A binder for this site on the MoaD/ThiS family protein from Brevundimonas has to cover exposed aromatic and aliphatic side chains while accommodating the charges and glycine-rich loops around them. The binder here is an antibody Fv. All structures and binding effects below are predicted by computation, and none is measured at the bench.

Target sequence: MTQAATIKIVFFGRPADRFGGERMIDGPQGGLRMSDLRRRIAITADGGDILLDPAIRGAVDGVECDDDAWVSPGQEAAFFSIFSGG

Starting design: VH: EVQLVESGGGLVQPGGSLRLSCAASGFTVSSYVIHWVRQAPGKGLEWVAATYALRGEITYADSVKGRFTISADTSKNTAYLQMNSLRAEDTAVYYCARQADGQLGSFDYWGQGTLVTVSS VL: DIQMTQSPSSLSASVGDRVTITCRASQSVHFVLAWYQQKPGKAPKLLIYSALRLHSGVPSRFSGSRSGTDFTLTISSLQPEDFATYYCQQAFDGTTFGQGTKVEIK

The two are predicted to dock like this:
Amino acid sequence: MTQAATIKIVFFGRPADRFGGERMIDGPQGGLRMSDLRRRIAITADGGDILLDPAIRGAVDGVECDDDAWVSPGQEAAFFSIFSGG
Amino acid sequence: EVQLVESGGGLVQPGGSLRLSCAASGFTVSSYVIHWVRQAPGKGLEWVAATYALRGEITYADSVKGRFTISADTSKNTAYLQMNSLRAEDTAVYYCARQADGQLGSFDYWGQGTLVTVSS
Amino acid sequence: DIQMTQSPSSLSASVGDRVTITCRASQSVHFVLAWYQQKPGKAPKLLIYSALRLHSGVPSRFSGSRSGTDFTLTISSLQPEDFATYYCQQAFDGTTFGQGTKVEIK
């Protein structure tokens, strides 16, 4: 099995209730768009379709971003809802 | 011009009830997550409850579950905290706060606070 | 539940000093951490969001840092208006505040 590179993904709010707080996802060595990352998780994870909800926001290294943003190995991508249960 | 103003605090006996109001101006209250945070005299900050009225989402701290009810009235642009079965340990200044957009769960605007004293 | 432990609980410093306050999370909160300043009789005021980011209108002498579950707030040159109590807040899983750090001017 050949690994290209792994990307750390952080979840909080509703996505964390579904998946826990983080995952590692295989991706291209040069990175990928947040939209591509969102789609990969939606396909591969049980309940991953929650990430297709437009209310789920994205961030890279603590900076909120749209789906056109690039994420590279070594950065922390995040998907989250603005409301988190306590 | 964003502003939050709390009201409804006062002196109440144990077992009593109070309703706090958080009147908002400069933004639509239902479009933001609104929090209640309390501070007992000489103590730190304690999160109490939150509501996101746009999605019908509500959560409470364990210490107040079953006794407090958070709500919002969009027509009055006001959030509320109904506090029942009050105890001495509920004595605090109660703040309402708005969760900032784009700032990952931080609170960018706070009201001045309203004092609730629970005493025999 | 995630506990936030601040240190020190209080400190005394002179105008012009560099002041560092730390906050440790009991488990990972990643970058979902804020710092607040509270003066007596006033509501808290947001200083730092996302662990590292300065909130609009906050003086540049304030900065935040993150190392794993350890977070710091630094005041590079303490001013008379900076004596206050400082709180960290995680919002990664629920909302939890640290216990506060009181900064007193000598």
């Amino acid at each position: 099995m050949t690994q290209a590179a792994t990307i750390k993904i952080v979840f909080f709010g509703r996505p964390a209730d579904r998946f826990g707080g983080e995952r590692m996802i295989d991706g291209p060595q040069g990175g990928l768009r947040m939209s591509d990352l969102r789609r990969r998780i939606a396909i591969t994870a049980d309940g991953g379709d929650i990430l297709l909800d437009p209310a789920i926001r994205g961030a890279v290294d603590g900076v909120e971003c749209d789906d056109d943003a690039w994420v590279s190995p070594g950065q922390e991508a995040a998907f989250f809802s603005i409301f988190s249960g306590g | 011009e964003v502003q939050l103003v709390e009201s409804g605090g006062g002196l109440v006996q144990p077992g009593g009830s109070l309703r706090l109001s958080c009147a908002a101006s400069g933004f639509t209250v239902s479009s933001y997550v609104i929090h209640w945070v309390r501070q007992a005299p000489g103590k730190g900050l304690e999160w109490v409850a939150a509501t996101y009225a746009l999605r019908g989402e509500i959560t409470y701290a364990d210490s107040v579950k079953g006794r407090f009810t958070i709500s919002a009235d969009t027509s009055k642009n006001t959030a509320y905290l109904q506090m029942n079965s009050l105890r001495a340990e509920d004595t605090a200044v109660y703040y309402c706060a708005r969760q900032a957009d784009g700032q990952l769960g931080s609170f960018d605007y706070w009201g001045q606070g309203t004092l609730v004293t629970v005493s025999s | 539940d995630i506990q936030m432990t601040q240190s020190p609980s209080s400190l005394s410093a002179s105008v012009g000093d560099r002041v560092t306050i730390t906050c440790r999370a009991s488990q990972s909160v990643h970058f979902v951490l804020a710092w607040y300043q509270q003066k007596p009789g006033k509501a808290p005021k947001l200083l730092i969001y996302s662990a590292l980011r300065l909130h609009s209108g906050v003086p540049s002498r304030f900065s935040g840092s993150r190392s794993g579950t350890d977070f710091t707030l630094t005041i590079s040159s303490l001013q008379p208006e900076d004596f206050a109590t400082y709180y960290c807040q995680q919002a990664f899983d629920g909302t939890t505040f640290g216990q506060g750090t009181k900064v007193e001017i000598k």

Numbering runs sequentially along each chain and follows no antibody scheme. At the start, heavy Val33 and Tyr52 cover target Ile82 and Phe83, heavy Leu104 lies against target Gly62 and Phe80, and light Phe92 meets target Val10 and Phe12. Salt bridges join heavy Glu57 to target Arg14, heavy Asp101 to target Arg57, and light Arg66 to target Glu76. Each step is compared with the parent, the best design up to that point.

The first step mutates heavy isoleucine 58 to threonine, which our calculations indicate is neutral toward complex formation. Either residue at this CDR-H2 position only grazes target Phe83, so a smaller, more polar side chain probably has little to disturb. The parent stays.

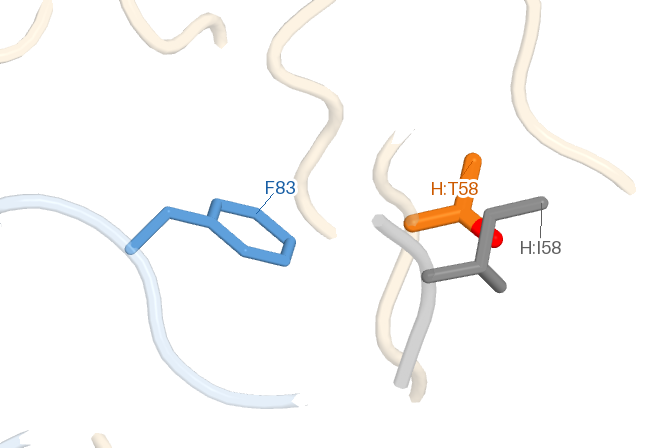
Heavy isoleucine 58 to threonine beside target Phe83, with the old side chain gray, the new one orange and the target blue. Throughout, dashed lines are the polar contacts of just the one model drawn; the discussion ignores those that don't recur across predictions.

With heavy arginine 55 to leucine installed, the Fv is predicted to be an inferior binder. The arginine in CDR-H2 sits near target Arg14, a like charge, while leucine finds no lasting contact. New contacts elsewhere, from heavy Leu104 to target Ala59 and from light Arg53 to the target Asp61 backbone, do not rescue it. Removing a repulsion might be expected to help, so the contacts leave this loss unexplained. Arginine stays.

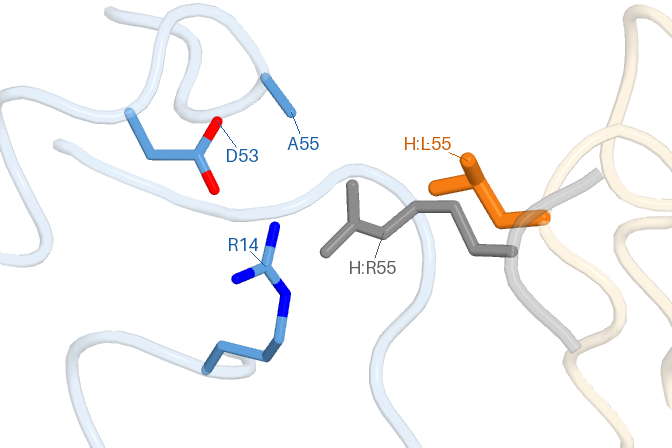
Heavy arginine 55 to leucine, with target Arg14, Asp53 and Ala55.

When heavy arginine 55 goes to phenylalanine, the modelled grip on the target loosens sharply. The variant cannot be placed reliably, so there are no new contacts to read. Since both hydrophobic replacements lose, this position may need a flexible, polar side chain despite the nearby target Arg14. The mutation is dropped.

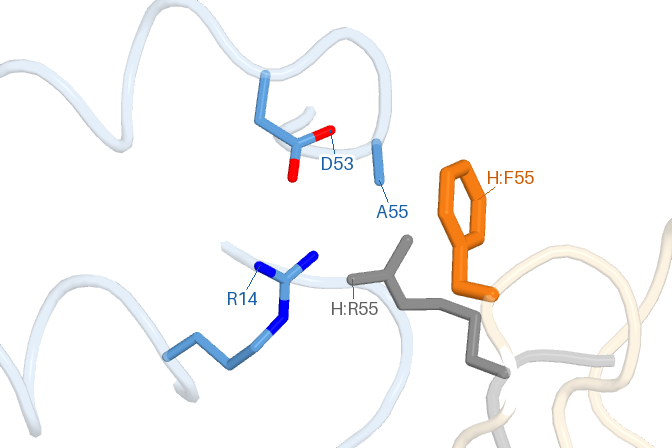
Heavy arginine 55 to phenylalanine, with target Arg14, Asp53 and Ala55.

Here is the call for heavy threonine 59 to leucine: predicted binding is far down. Threonine in CDR-H2 touches target Phe83 and Gly85, whereas leucine keeps only Phe83. Heavy Ala50 also reaches that ring now, but heavy Val33 loses target Ile82 and light Phe92 loses target Val10. The larger side chain may shift how the Fv sits, and threonine is retained.

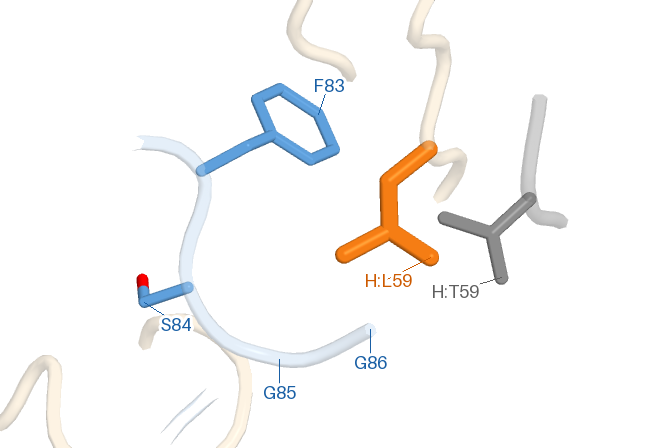
Heavy threonine 59 to leucine, with target Phe83, Ser84, Gly85 and Gly86.

Provided heavy leucine 104 to alanine and light phenylalanine 92 to valine are both present, the hold on the target is expected to loosen greatly. In the parent, these CDR3 residues cover target Gly62 and Phe80, and target Val10 and Phe12, respectively. The variant yields no dependable complex. Lost hydrophobic surface is a plausible cause, though neither mutation can be blamed alone. Both are discarded.

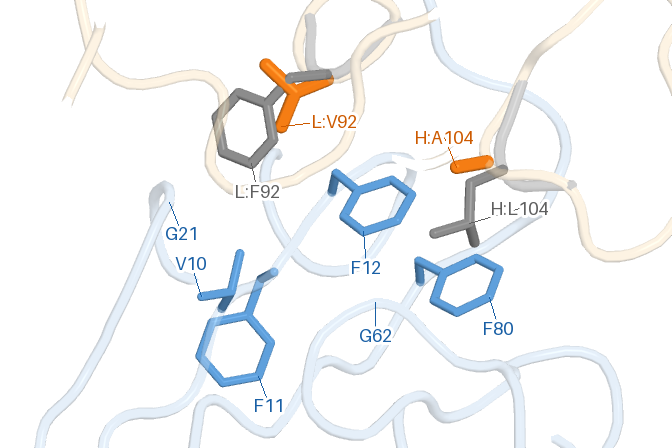
Heavy leucine 104 to alanine and light phenylalanine 92 to valine, overlaid on the parent's pose near target Val10, Phe12, Gly62 and Phe80.

Our calculations indicate that light glycine 94 to lysine favors complex formation. The backbone of this CDR-L3 residue trades a hydrogen bond with the backbone of target Gly85 for one with that of Ser84. The lysine forms no salt bridge. Replacing glycine may restrain the loop, but the contacts do not establish why it helps. This variant becomes the parent.

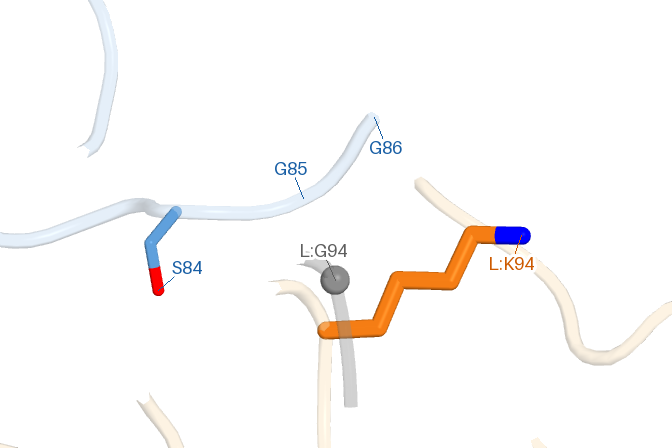
Light glycine 94 to lysine, with target Ser84, Gly85 and Gly86.

With heavy glycine 102 to isoleucine installed, the Fv is computed to be a far poorer binder. Glycine in CDR-H3 just brushes target Arg57 and Glu64, while isoleucine presses against Glu64. Heavy Asp101 gains a backbone hydrogen bond to target Arg57, but heavy Thr59 loses target Gly85, light His30 loses its packing against target Glu76, and light Lys94 loses its bond to target Ser84. Branched hydrophobic bulk seems ill suited to this charged patch, and glycine stays.

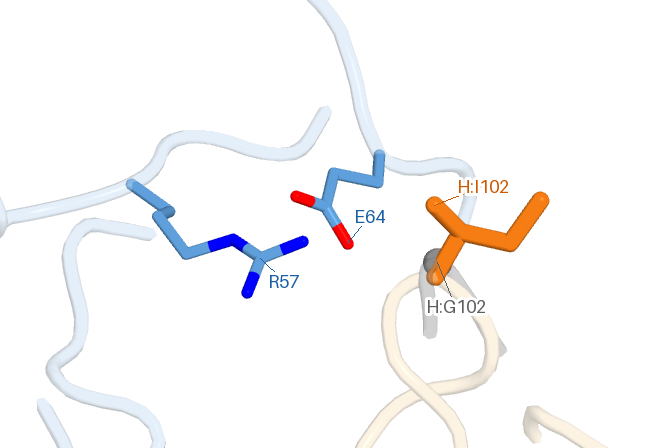
Heavy glycine 102 to isoleucine, with target Arg57 and Glu64.

For light aspartate 93 to serine, the predicted grip neither tightens nor loosens. Aspartate in CDR-L3 skims target Ser84 and Gly86, and serine skims only Ser84. A backbone hydrogen bond appears from heavy Gly102 to target Glu64 as the one from light Lys94 to target Ser84 disappears, perhaps an even exchange. The parent is unchanged.

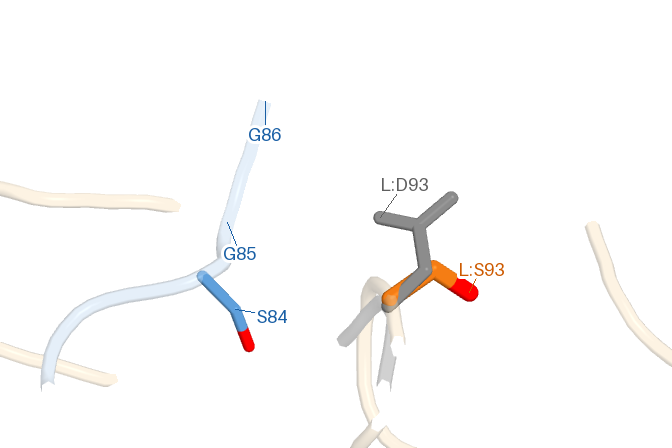
Light aspartate 93 to serine, with target Ser84, Gly85 and Gly86.

The call for heavy leucine 104 to isoleucine is that computed binding is down. Moving the branch toward the backbone preserves contact with target Phe80 and exchanges target Gly62 for Phe12. Meanwhile light Phe31 loses target Asp61 and light Phe92 loses target Val10, which may outweigh the new contact in this parent. The mutation is set aside.

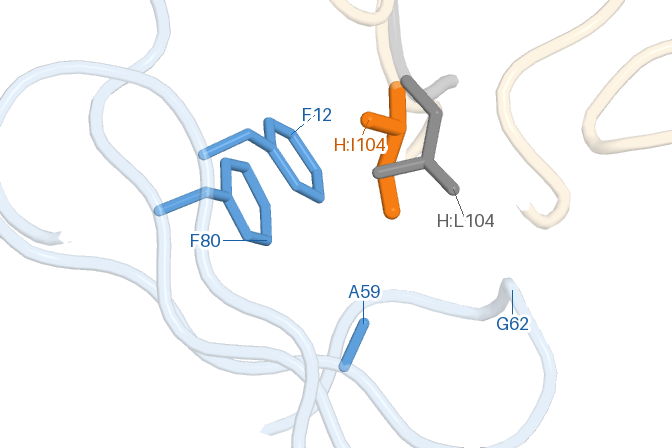
Heavy leucine 104 to isoleucine, with target Phe12, Ala59, Gly62 and Phe80.

Provided light arginine 53 to tyrosine and light aspartate 93 to serine are present together, the hold is predicted to tighten. Arginine in CDR-L2 rests only on target Val63. Tyrosine spreads across target Gly62 and Val63 and hydrogen bonds to the Asp61 backbone, chemistry that suits a loop where glycine leaves the main chain exposed. Light Ser93 remains a marginal neighbor of target Ser84.

Elsewhere, heavy Gly102 bonds to target Glu64, heavy Leu104 adds target Phe12, light His30 moves from target Glu76 to Glu22, and light Phe31 leaves target Asp61. Serine alone is neutral in the same parent, so tyrosine probably drives the gain, although the two may cooperate. Both are carried forward.

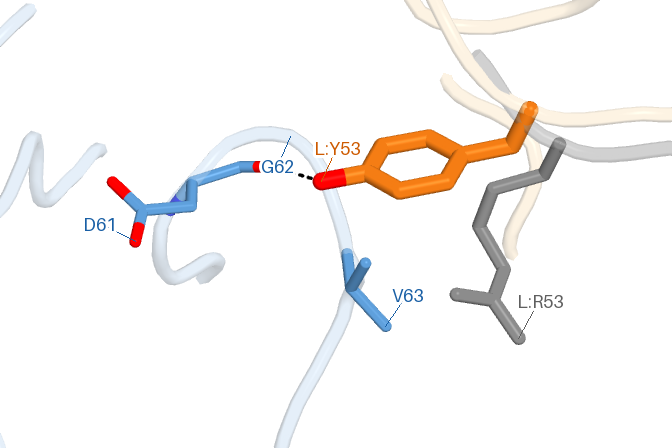
Light arginine 53 to tyrosine, with target Asp61, Gly62 and Val63.

The next step repeats heavy leucine 104 to isoleucine, and our calculations indicate that it favors complex formation in this parent. Both side chains touch target Phe12 and Phe80, but isoleucine reaches Glu64 in place of Gly62. The gain comes despite losing the salt bridge from heavy Glu57 to target Arg14, the bond from heavy Gly102 to target Glu64, and the contact of light Phe31 with target Glu76. The contacts do not fully explain the reversal, but the light-chain mutations apparently change which shape fits here. Isoleucine joins the parent.

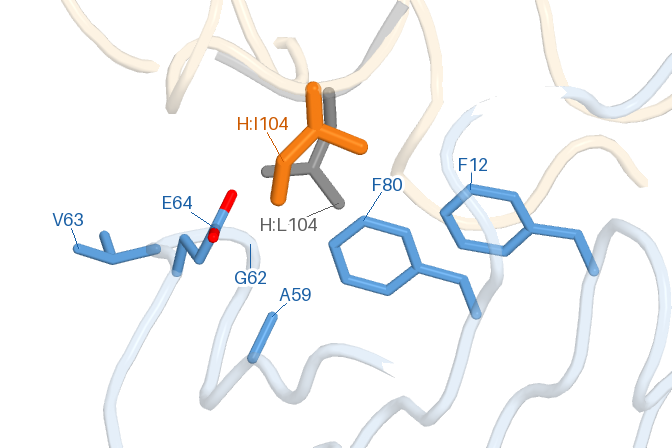
Heavy leucine 104 to isoleucine, with target Phe12, Gly62, Glu64 and Phe80.

With light phenylalanine 31 to leucine installed, the Fv is expected to be a much weaker binder. The CDR-L1 ring spans target Val10, Phe12, Gly62 and Ala78, whereas leucine touches only Asp61 and Gly62. Among other shifts, light His30 switches its hydrogen bond from target Lys8 to Glu76, heavy Ile104 slips from target Glu64 to Gly62, and light Tyr53 loses target Gly62. The broad ring seems necessary to cover the hydrophobic face of the strands, and it stays.

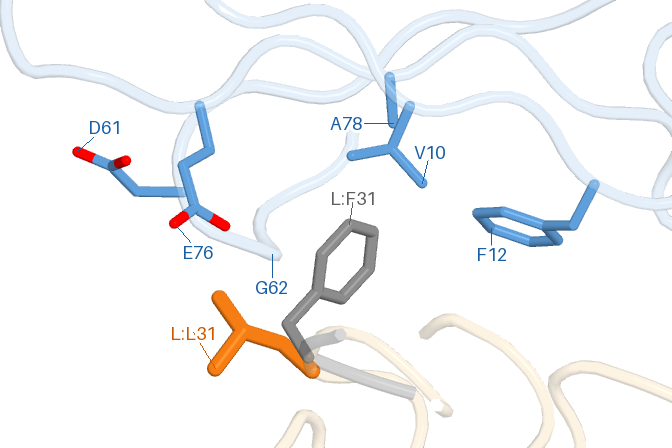
Light phenylalanine 31 to leucine, with target Val10, Phe12, Asp61, Gly62 and Ala78.

On reverting light lysine 94 to glycine, the modelled grip is about the same. Lysine now makes only glancing contact with target Ser84, Gly85 and Gly86, and glycine does likewise with Ser84 and Gly86. The earlier advantage of lysine appears to depend on its surroundings, which have since changed. The parent keeps it.

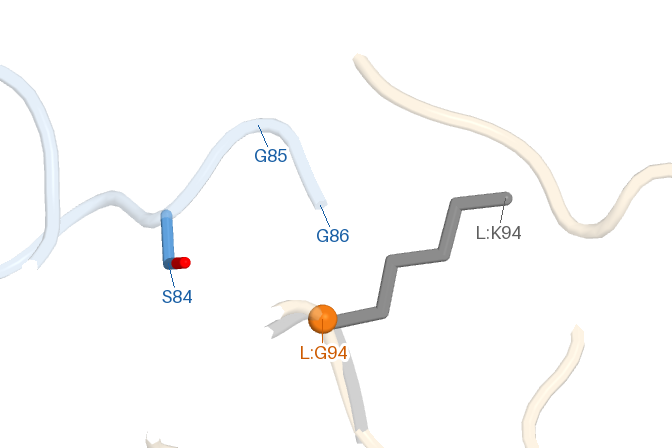
Light lysine 94 to glycine, with target Ser84, Gly85 and Gly86.

Here is the call for light serine 50 to leucine with light phenylalanine 92 to histidine: predicted binding is steeply down. In the parent, the CDR-L2 serine nestles against target Gly62 and bonds to its backbone, while the phenylalanine meets target Phe12. No trustworthy arrangement emerges for the variant. Leucine removes a hydroxyl and adds bulk, and histidine makes a hydrophobic contact more polar, so either or both could be responsible. Neither is kept.

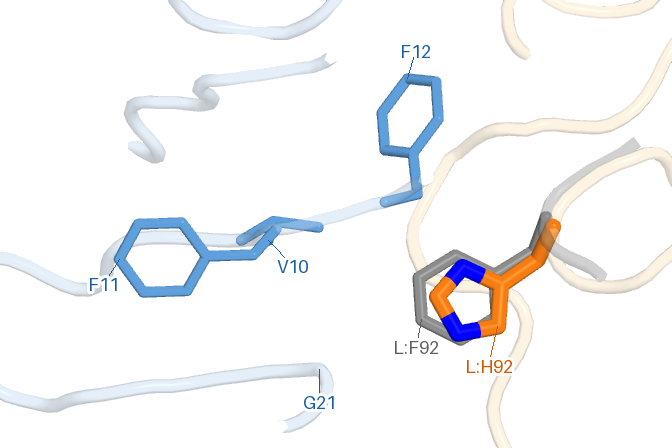
Light phenylalanine 92 to histidine, overlaid on the parent's pose near target Val10, Phe11, Phe12 and Gly21.

Provided heavy tyrosine 52 to leucine is present, the hold is expected to stay about level. Leucine covers target Ile82 and Phe83 as tyrosine does, suggesting that this CDR-H2 position needs hydrophobic surface more than a ring or hydroxyl. The parent stands.

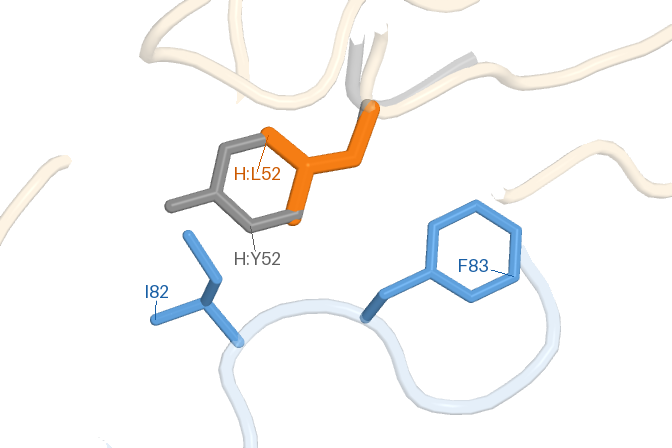
Heavy tyrosine 52 to leucine, with target Ile82 and Phe83.

The best design overall carries heavy leucine 104 to isoleucine, light arginine 53 to tyrosine, light aspartate 93 to serine and light glycine 94 to lysine. It is predicted to bind far better than the start, and its interface is modelled with confidence.

Final design: VH: EVQLVESGGGLVQPGGSLRLSCAASGFTVSSYVIHWVRQAPGKGLEWVAATYALRGEITYADSVKGRFTISADTSKNTAYLQMNSLRAEDTAVYYCARQADGQIGSFDYWGQGTLVTVSS VL: DIQMTQSPSSLSASVGDRVTITCRASQSVHFVLAWYQQKPGKAPKLLIYSALYLHSGVPSRFSGSRSGTDFTLTISSLQPEDFATYYCQQAFSKTTFGQGTKVEIK

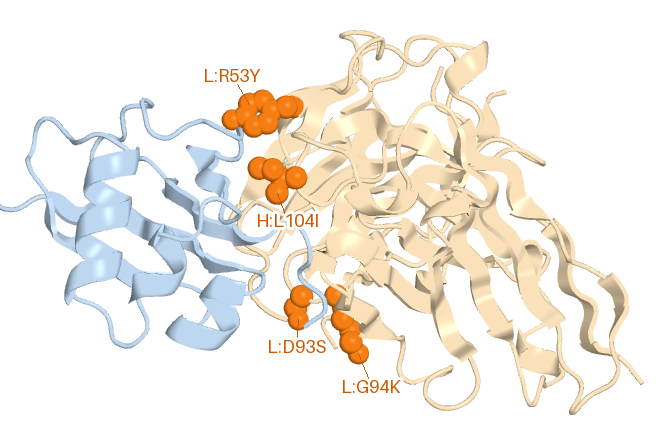
The final complex, with the target pale blue, the binder pale orange and the side chains that differ from the start as orange spheres.

The predictions favor a binder that covers the target's hydrophobic strands around Val10, Phe12, Ala78 and Phe80. That calls for an aromatic ring at light 31, probably another at light 92, and a branched aliphatic residue at heavy 104, where the better isomer depends on the light chain. The target loop from Asp61 to Val63 suits side chains that lie close and bond to its backbone, as light Tyr53 and Ser50 do. Target Ile82 and Phe83 take hydrophobic cover from heavy Val33 and either tyrosine or leucine at heavy 52. Salt bridges from heavy Asp101 to target Arg57 and light Arg66 to target Glu76 persist, though no step tests them.

Heavy 58 and light 93 appear tolerant, and lysine at light 94 helps only in some settings. The predictions disfavor extra bulk at heavy 59 and 102, hydrophobic replacements for heavy Arg55, and smaller side chains over the strands. They also suggest retesting a conservative mutation once the residues around the interface have changed.